Mutating a minibinder against Candida DAD4

The target was DASH complex subunit DAD4 from Candida.

Target sequence: MPSSIITSEDQESQEQQQILLELSMILSTVQQINSNLVKLIEVSKDPNNTQTIRANINTLNDLMDKLR

Starting binder sequence: SDSEEILEKIRKLLKKIARILKRILKLKRKVKDIQEEILEAPEDDEDALKEIQEKIEDIEDEIEENNKGAKKAKPILKKALRKQRKAKAKDDDD

All structures and binding changes reported here are computational predictions, not experimental observations.

The first mutant carried N66L, in the binder's second helix, and was predicted to bind more weakly than the starting design. The mutation exchanged a polar amide for a hydrophobic side chain. Neither design could be placed reliably on the target, so there were no contacts to explain the difference. The starting design remained the parent sequence.

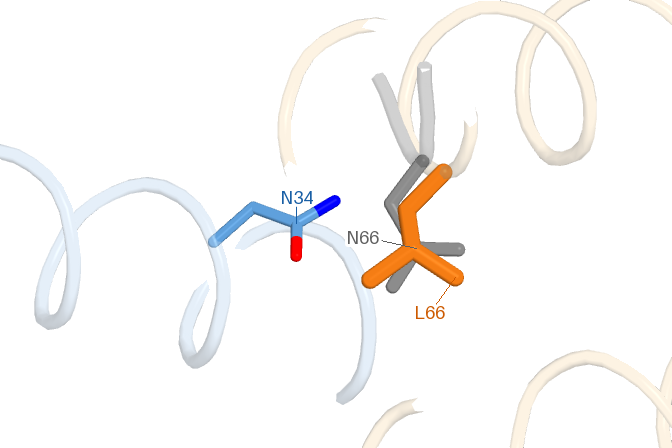
Binder mutation N66L near target N34, with the old side chain in gray, the new one in orange and target residues in blue. Dashes in these pictures mark polar contacts in a single prediction; the text goes by what most predictions agree on, which may be fewer bonds.

K28L in the first helix and K74Q in the second were made together, and the mutant was predicted to bind far more tightly. A well-defined complex now appeared. Binder L28 lay against target L37, L60 and M64, a hydrophobic patch where a charged lysine would probably be costly to bury. Binder Q74 rested on target L27 and hydrogen bonded to target Q31. Either mutation, or both, could have produced the gain. This mutant became the parent sequence.

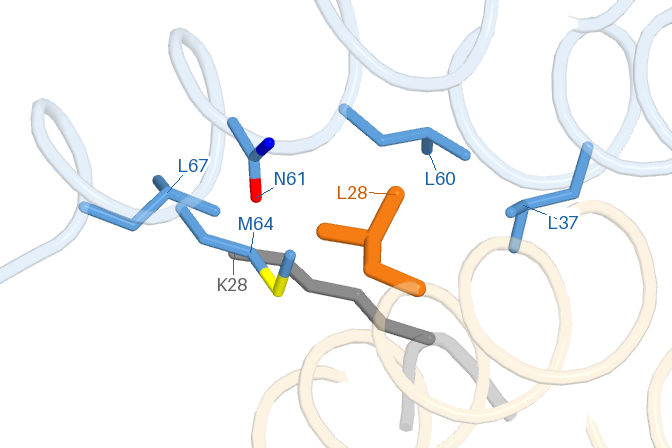
Binder mutation K28L with target L37, L60, N61, M64 and L67.

L7N, early in the first helix, left predicted binding essentially unchanged. The leucine had only grazed target E12 and Q16, whereas the asparagine hydrogen bonded to both. Binder A70 also lost its contact with target Q31. Hydrogen bonds at an exposed edge compete with water, which may be why these brought no net benefit. The mutation was not kept.

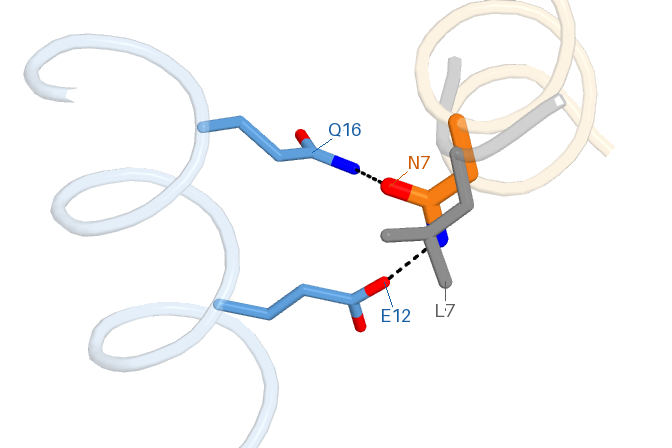
Binder mutation L7N with target E12 and Q16.

The next mutant combined I20L, L25Y, L27K and L28K, all in the first helix, and was predicted to bind far more weakly. It had no dependable placement on the target. In the parent sequence, binder I20 had touched target V30, binder L25 had touched target L67, and binder L27 and L28 had both met target L37. Putting lysines against that hydrophobic surface was a plausible cause, although the reshaped side chain at 20 and the bulkier one at 25 could also have contributed. None was retained.

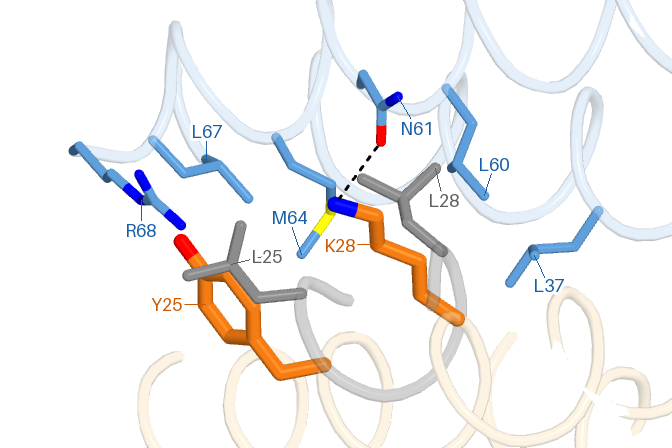
Binder mutations L28K and L25Y with target L37, L60, N61, M64, L67 and R68.

With L28A alone, the binder was predicted to bind more tightly. The leucine had reached target L37, L60 and M64, while the alanine kept only M64, and binder L27 lost target L37. In return, binder I24 and N67 gained contact with target N34, and binder L25 with target M64. The smaller side chain may have let the helices settle more comfortably against the target while keeping the site nonpolar. The A28 mutant became the parent sequence.

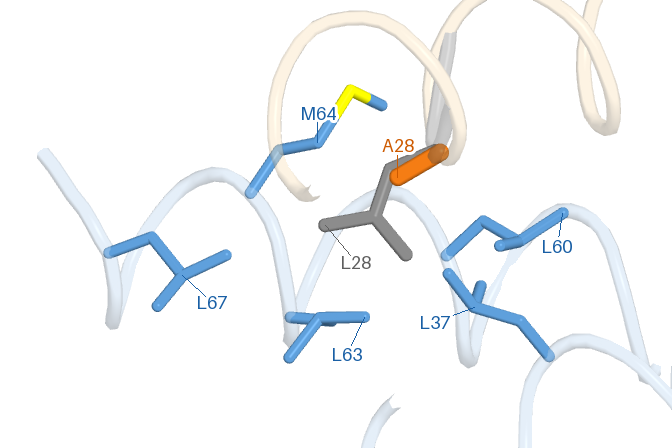
Binder mutation L28A with target L37, L60, L63, M64 and L67.

Pairing I63S with L77W in the second helix gave a mutant predicted to bind far more weakly. Binder I63 had covered target N34, L37 and V38, and binder L77 had fitted against target L20, L23 and S24. The mutant no longer had a trustworthy bound structure. Serine would remove hydrophobic surface at one site and tryptophan might crowd the other, but the effects could not be separated. The parent sequence was kept.

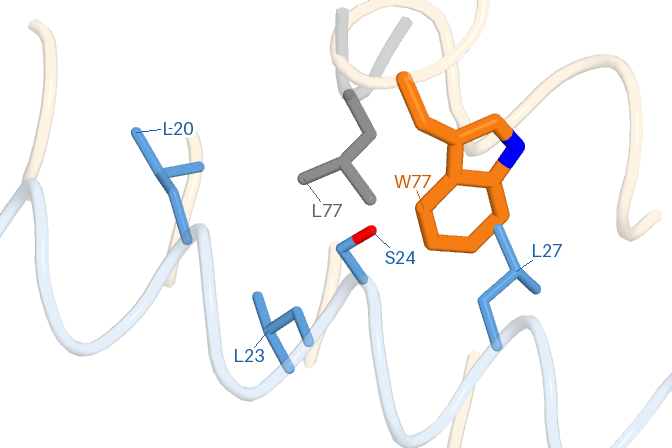
Binder mutation L77W, overlaid on the earlier design's pose, with target L20, L23, S24 and L27.

L81Y, further along the second helix, was predicted to bind about as tightly as the parent sequence. Tyrosine lay against target L20 just as leucine had, while binder L77 lost its contact with target L23. The site apparently had room for an aromatic ring but offered no net reward for it, and L81 stayed.

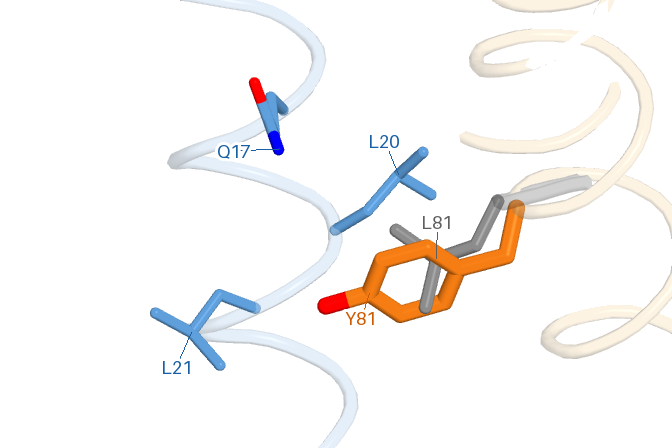
Binder mutation L81Y with target Q17, L20 and L21.

A mutant carrying L14W, L39R, N66G and Q84W was predicted to bind far more weakly. Its position on the target was uncertain. Previously, binder L14 had contacted target L23, and binder L39 had sat against target T50, I53 and R54. Binder N66 had hydrogen bonded to target N34, and binder Q84 had hydrogen bonded to the side chain and backbone of target S13 while resting on target Q17. The tryptophans added bulk, the arginine put positive charge near target R54, and the glycine removed an amide and favored a helix less. Any of these might have mattered, and all were dropped.

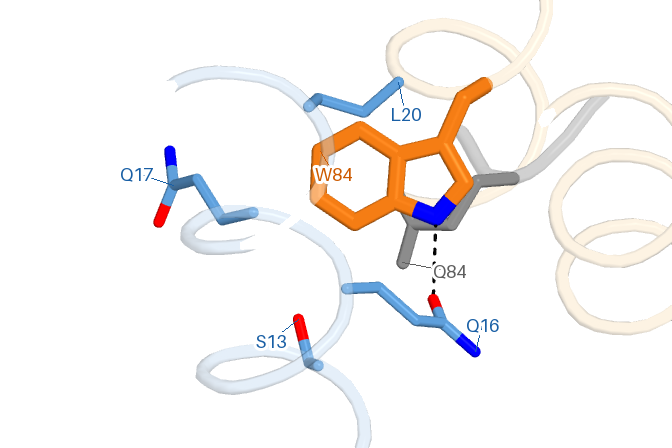
Binder mutation Q84W with target S13, Q16, Q17 and L20.

L81A made little difference to predicted binding. The alanine only brushed target L20, and neighboring binder A80 lost its contact with that residue. Since leucine, tyrosine and alanine all fared alike, position 81 seemed to contribute little. The parent sequence was unchanged.

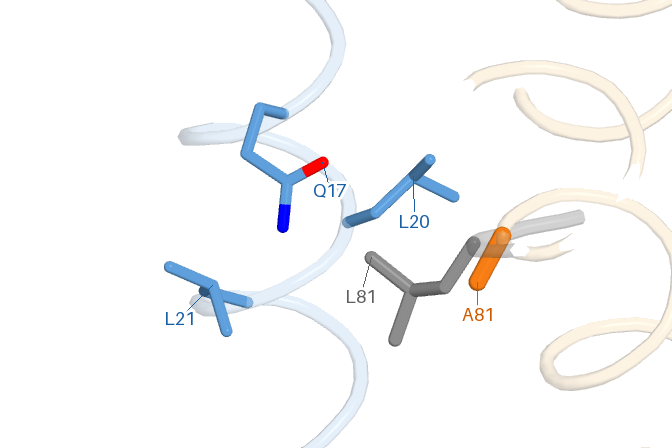
Binder mutation L81A with target Q17, L20 and L21.

L7H, I17V, V31I and N67Q were introduced together, and the mutant was predicted to bind more tightly. Binder V31 had contacted target I41 and L60, and the larger isoleucine also reached target L37, perhaps filling this hydrophobic site better. Binder H7 skimmed target Q16 as leucine had, and binder Q67 kept the contact with target N34. Binder V17 only lightly touched target L23 and I26, where isoleucine had sat firmly on L23. Elsewhere, binder L27 regained target L37, binder I24 and I63 lost target N34, and binder R29 came near the like-charged target R68. The gain could not be assigned to any single mutation, and all four passed into the new parent sequence.

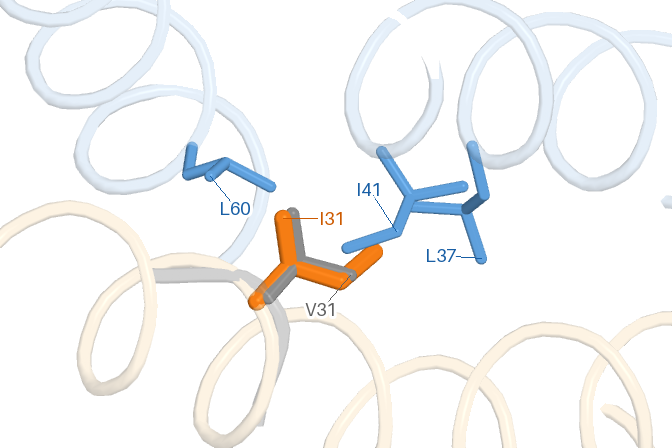
Binder mutation V31I with target L37, I41 and L60.

The combination of L14I, A28V, I31V and E36A, all in the first helix, was predicted to bind more weakly. Binder I14 added target I19 to the existing contact with L23, and binder V28 reached target L37, L60 and L63 as well as M64. Binder V31 gave up target I41, while position 36 stayed in marginal contact with target I57. Binder V17 gained contact with target L23, I26 and L27, but binder S3 and I6 lost their hold on target Q16. Extra bulk at 28 or reduced bulk at 31 may have shifted the helix, though neither was isolated here. The mutant was set aside.

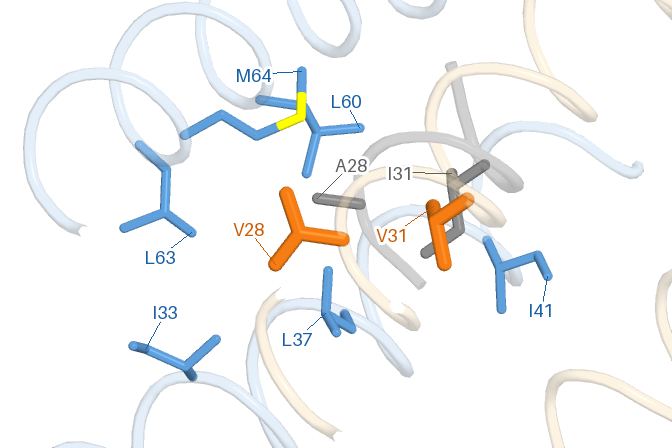
Binder mutations A28V and I31V with target I33, L37, I41, L60, L63 and M64.

A28L together with R29D was predicted to bind more weakly than the parent sequence. Binder L28 extended from target M64 to L37, L60 and L63. Aspartate at 29 removed the like-charge pairing with target R68 but kept little of the arginine's contact with target M64. Binder L25 moved from target M64 to L67, and binder I24 lost target L67. The result agreed with the earlier preference for alanine over leucine at 28, although R29D may have shared the cost. Neither mutation was kept.

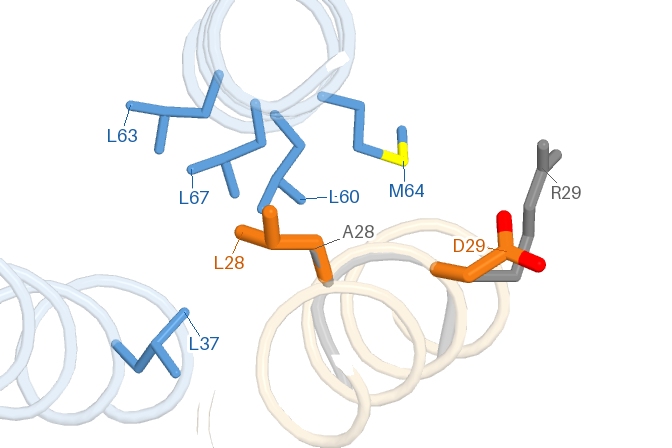
Binder mutations A28L and R29D with target L37, L60, L63, M64 and L67.

For the mutant with I24P, L39K, A70N and Q74R, the prediction was much weaker binding. No convincing complex emerged. Binder I24 had been nestled against target V30, I33 and L67, and a proline there would be expected to disturb the first helix. Lysine at 39 replaced the leucine that lay against target T50, I53 and R54. In the second helix, asparagine might have crowded the spot where A70 lightly met target L27, V30, Q31 and N34, and arginine replaced the glutamine that hydrogen bonded to target Q31. The individual costs were unknown, and the parent sequence stood.

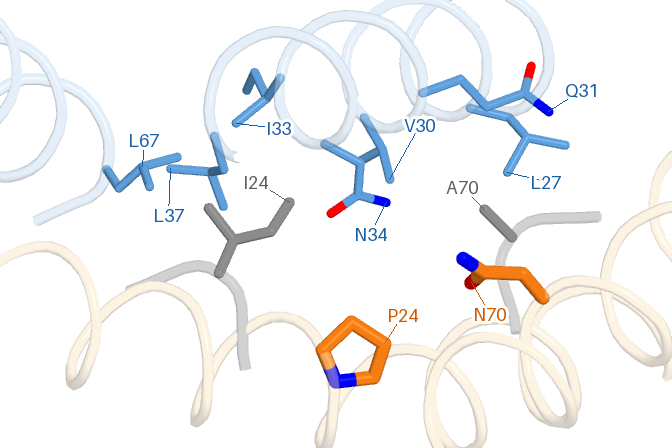
Binder mutations I24P and A70N, overlaid on the earlier design's pose, with target L27, V30, Q31, I33, N34, L37 and L67.

L27F, Q35I, E60P and L77M together were predicted to bind far more weakly. The binding arrangement could not be determined with confidence. Binder Q35 had hydrogen bonded to target S44 and the backbone of target L40 while lying against target I53 and I57, and an isoleucine side chain cannot make such bonds. Proline removed the salt bridge from binder E60 to target K45 and probably strained the second helix, even though it also removed a like charge near target E42. The other mutations reshaped leucines that had met target L37 (binder L27) and target L23 and S24 (binder L77). No single cause could be established, and the set was discarded.

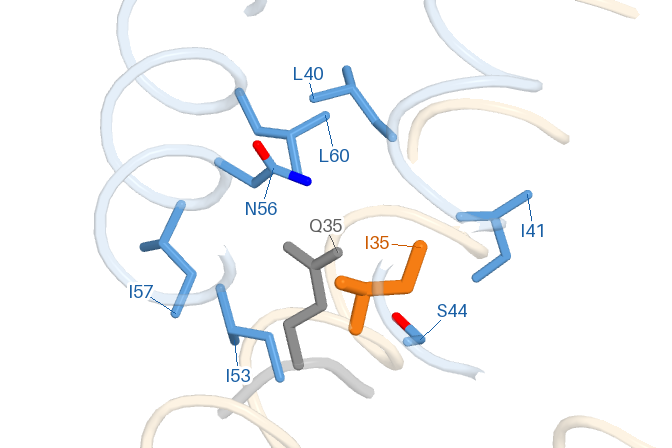
Binder mutation Q35I, overlaid on the earlier design's pose, with target L40, I41, S44, I53, N56, I57 and L60.

Another mutant carried I31M, Q35W, L77W and Q84H, and it was predicted to bind far more weakly. It too lacked a reliable bound structure. Flexible methionine replaced the branched isoleucine set against target L37, I41 and L60. Tryptophans replaced the hydrogen-bonding binder Q35 and the compact binder L77, and histidine replaced the glutamine that bonded to target S13 beside Q17 and L20. Crowding and lost hydrogen bonds were both plausible explanations. L77W had now appeared in two much weaker mutants, but never alone. The parent sequence was retained.

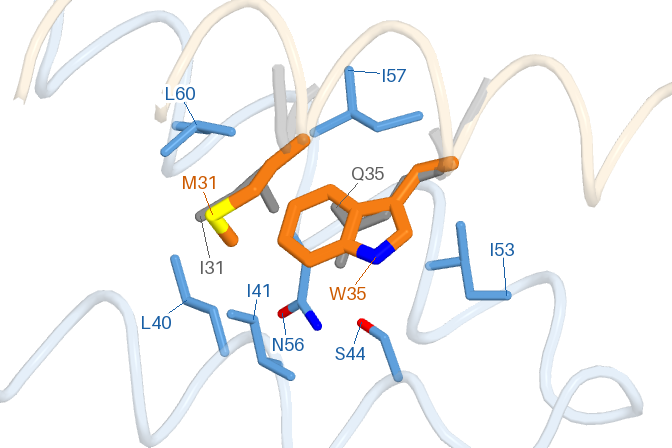
Binder mutations Q35W and I31M with target L40, I41, S44, I53, N56, I57 and L60.

H7N was predicted to bind about as well as the parent sequence. Histidine had made only glancing contact with target Q16, and asparagine hydrogen bonded to target E12 and Q16. As with L7N, these bonds gave no clear advantage, suggesting a tolerant edge position. H7 was kept.

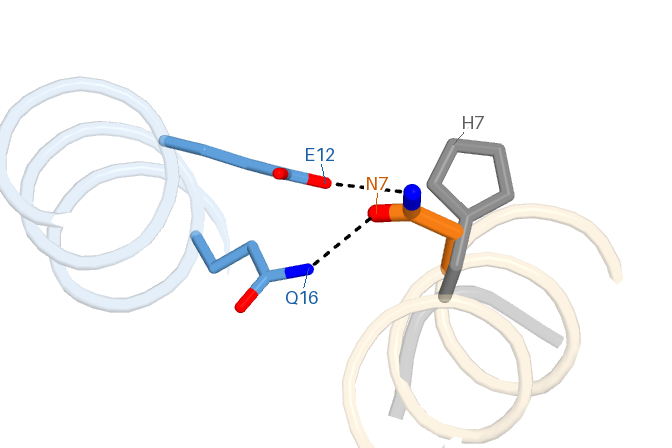
Binder mutation H7N with target E12 and Q16.

The best design overall carried L7H, I17V, K28A, V31I, N67Q and K74Q relative to the start. It was predicted to bind far more tightly than the starting design, with a confidently modelled interface.

Final binder sequence: SDSEEIHEKIRKLLKKVARILKRILKLARKIKDIQEEILEAPEDDEDALKEIQEKIEDIEDEIEENQKGAKKAQPILKKALRKQRKAKAKDDDD

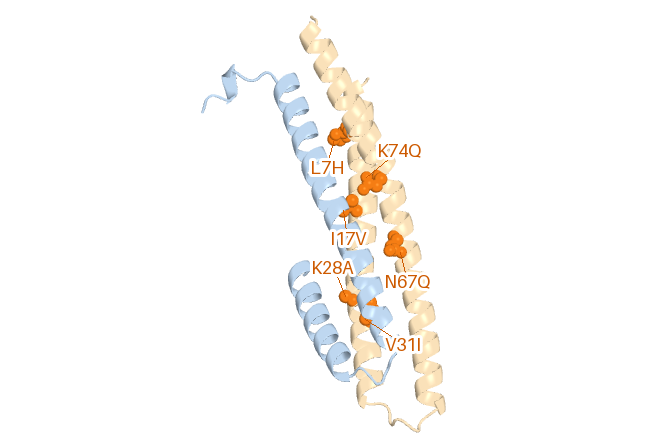
The whole final complex, with the target in pale blue, the binder in pale orange and side chains that differ from the start as orange spheres.

Against DAD4, the predictions favored two intact helices presenting mostly aliphatic side chains to a long hydrophobic surface. Binder I10, L13, L14, L77 and A80 covered the region around target I19, L20 and L23. Binder I20, L21 and I24 gathered around target V30, while binder L27, I31, I56, I59 and I63 covered target L37 and I41. Binder L25, A28 and K32 met target M64, and binder L39 met target I53. The clearest preference was for a small nonpolar residue at 28, where alanine outperformed leucine despite touching less of the target. Isoleucine at 31 and glutamine at 74 were also favored, though only as parts of combined mutations.

The favored design matched the target's polar groups with hydrogen bonds from binder S3 to target E12 and Q16, K32 to N61, Q35 to S44 and the L40 backbone, N66 to N34, Q74 to Q31, and Q84 to S13, along with a salt bridge from binder E60 to target K45. Most of these were not tested individually. Binder positions 7 and 81 tolerated every substitution tried. The predictions disfavored combinations that put charge at 27, 28 or 39, proline within a helix, serine at 63, or tryptophan at 14, 35, 77 or 84, so these are best avoided, although their separate costs remained unresolved.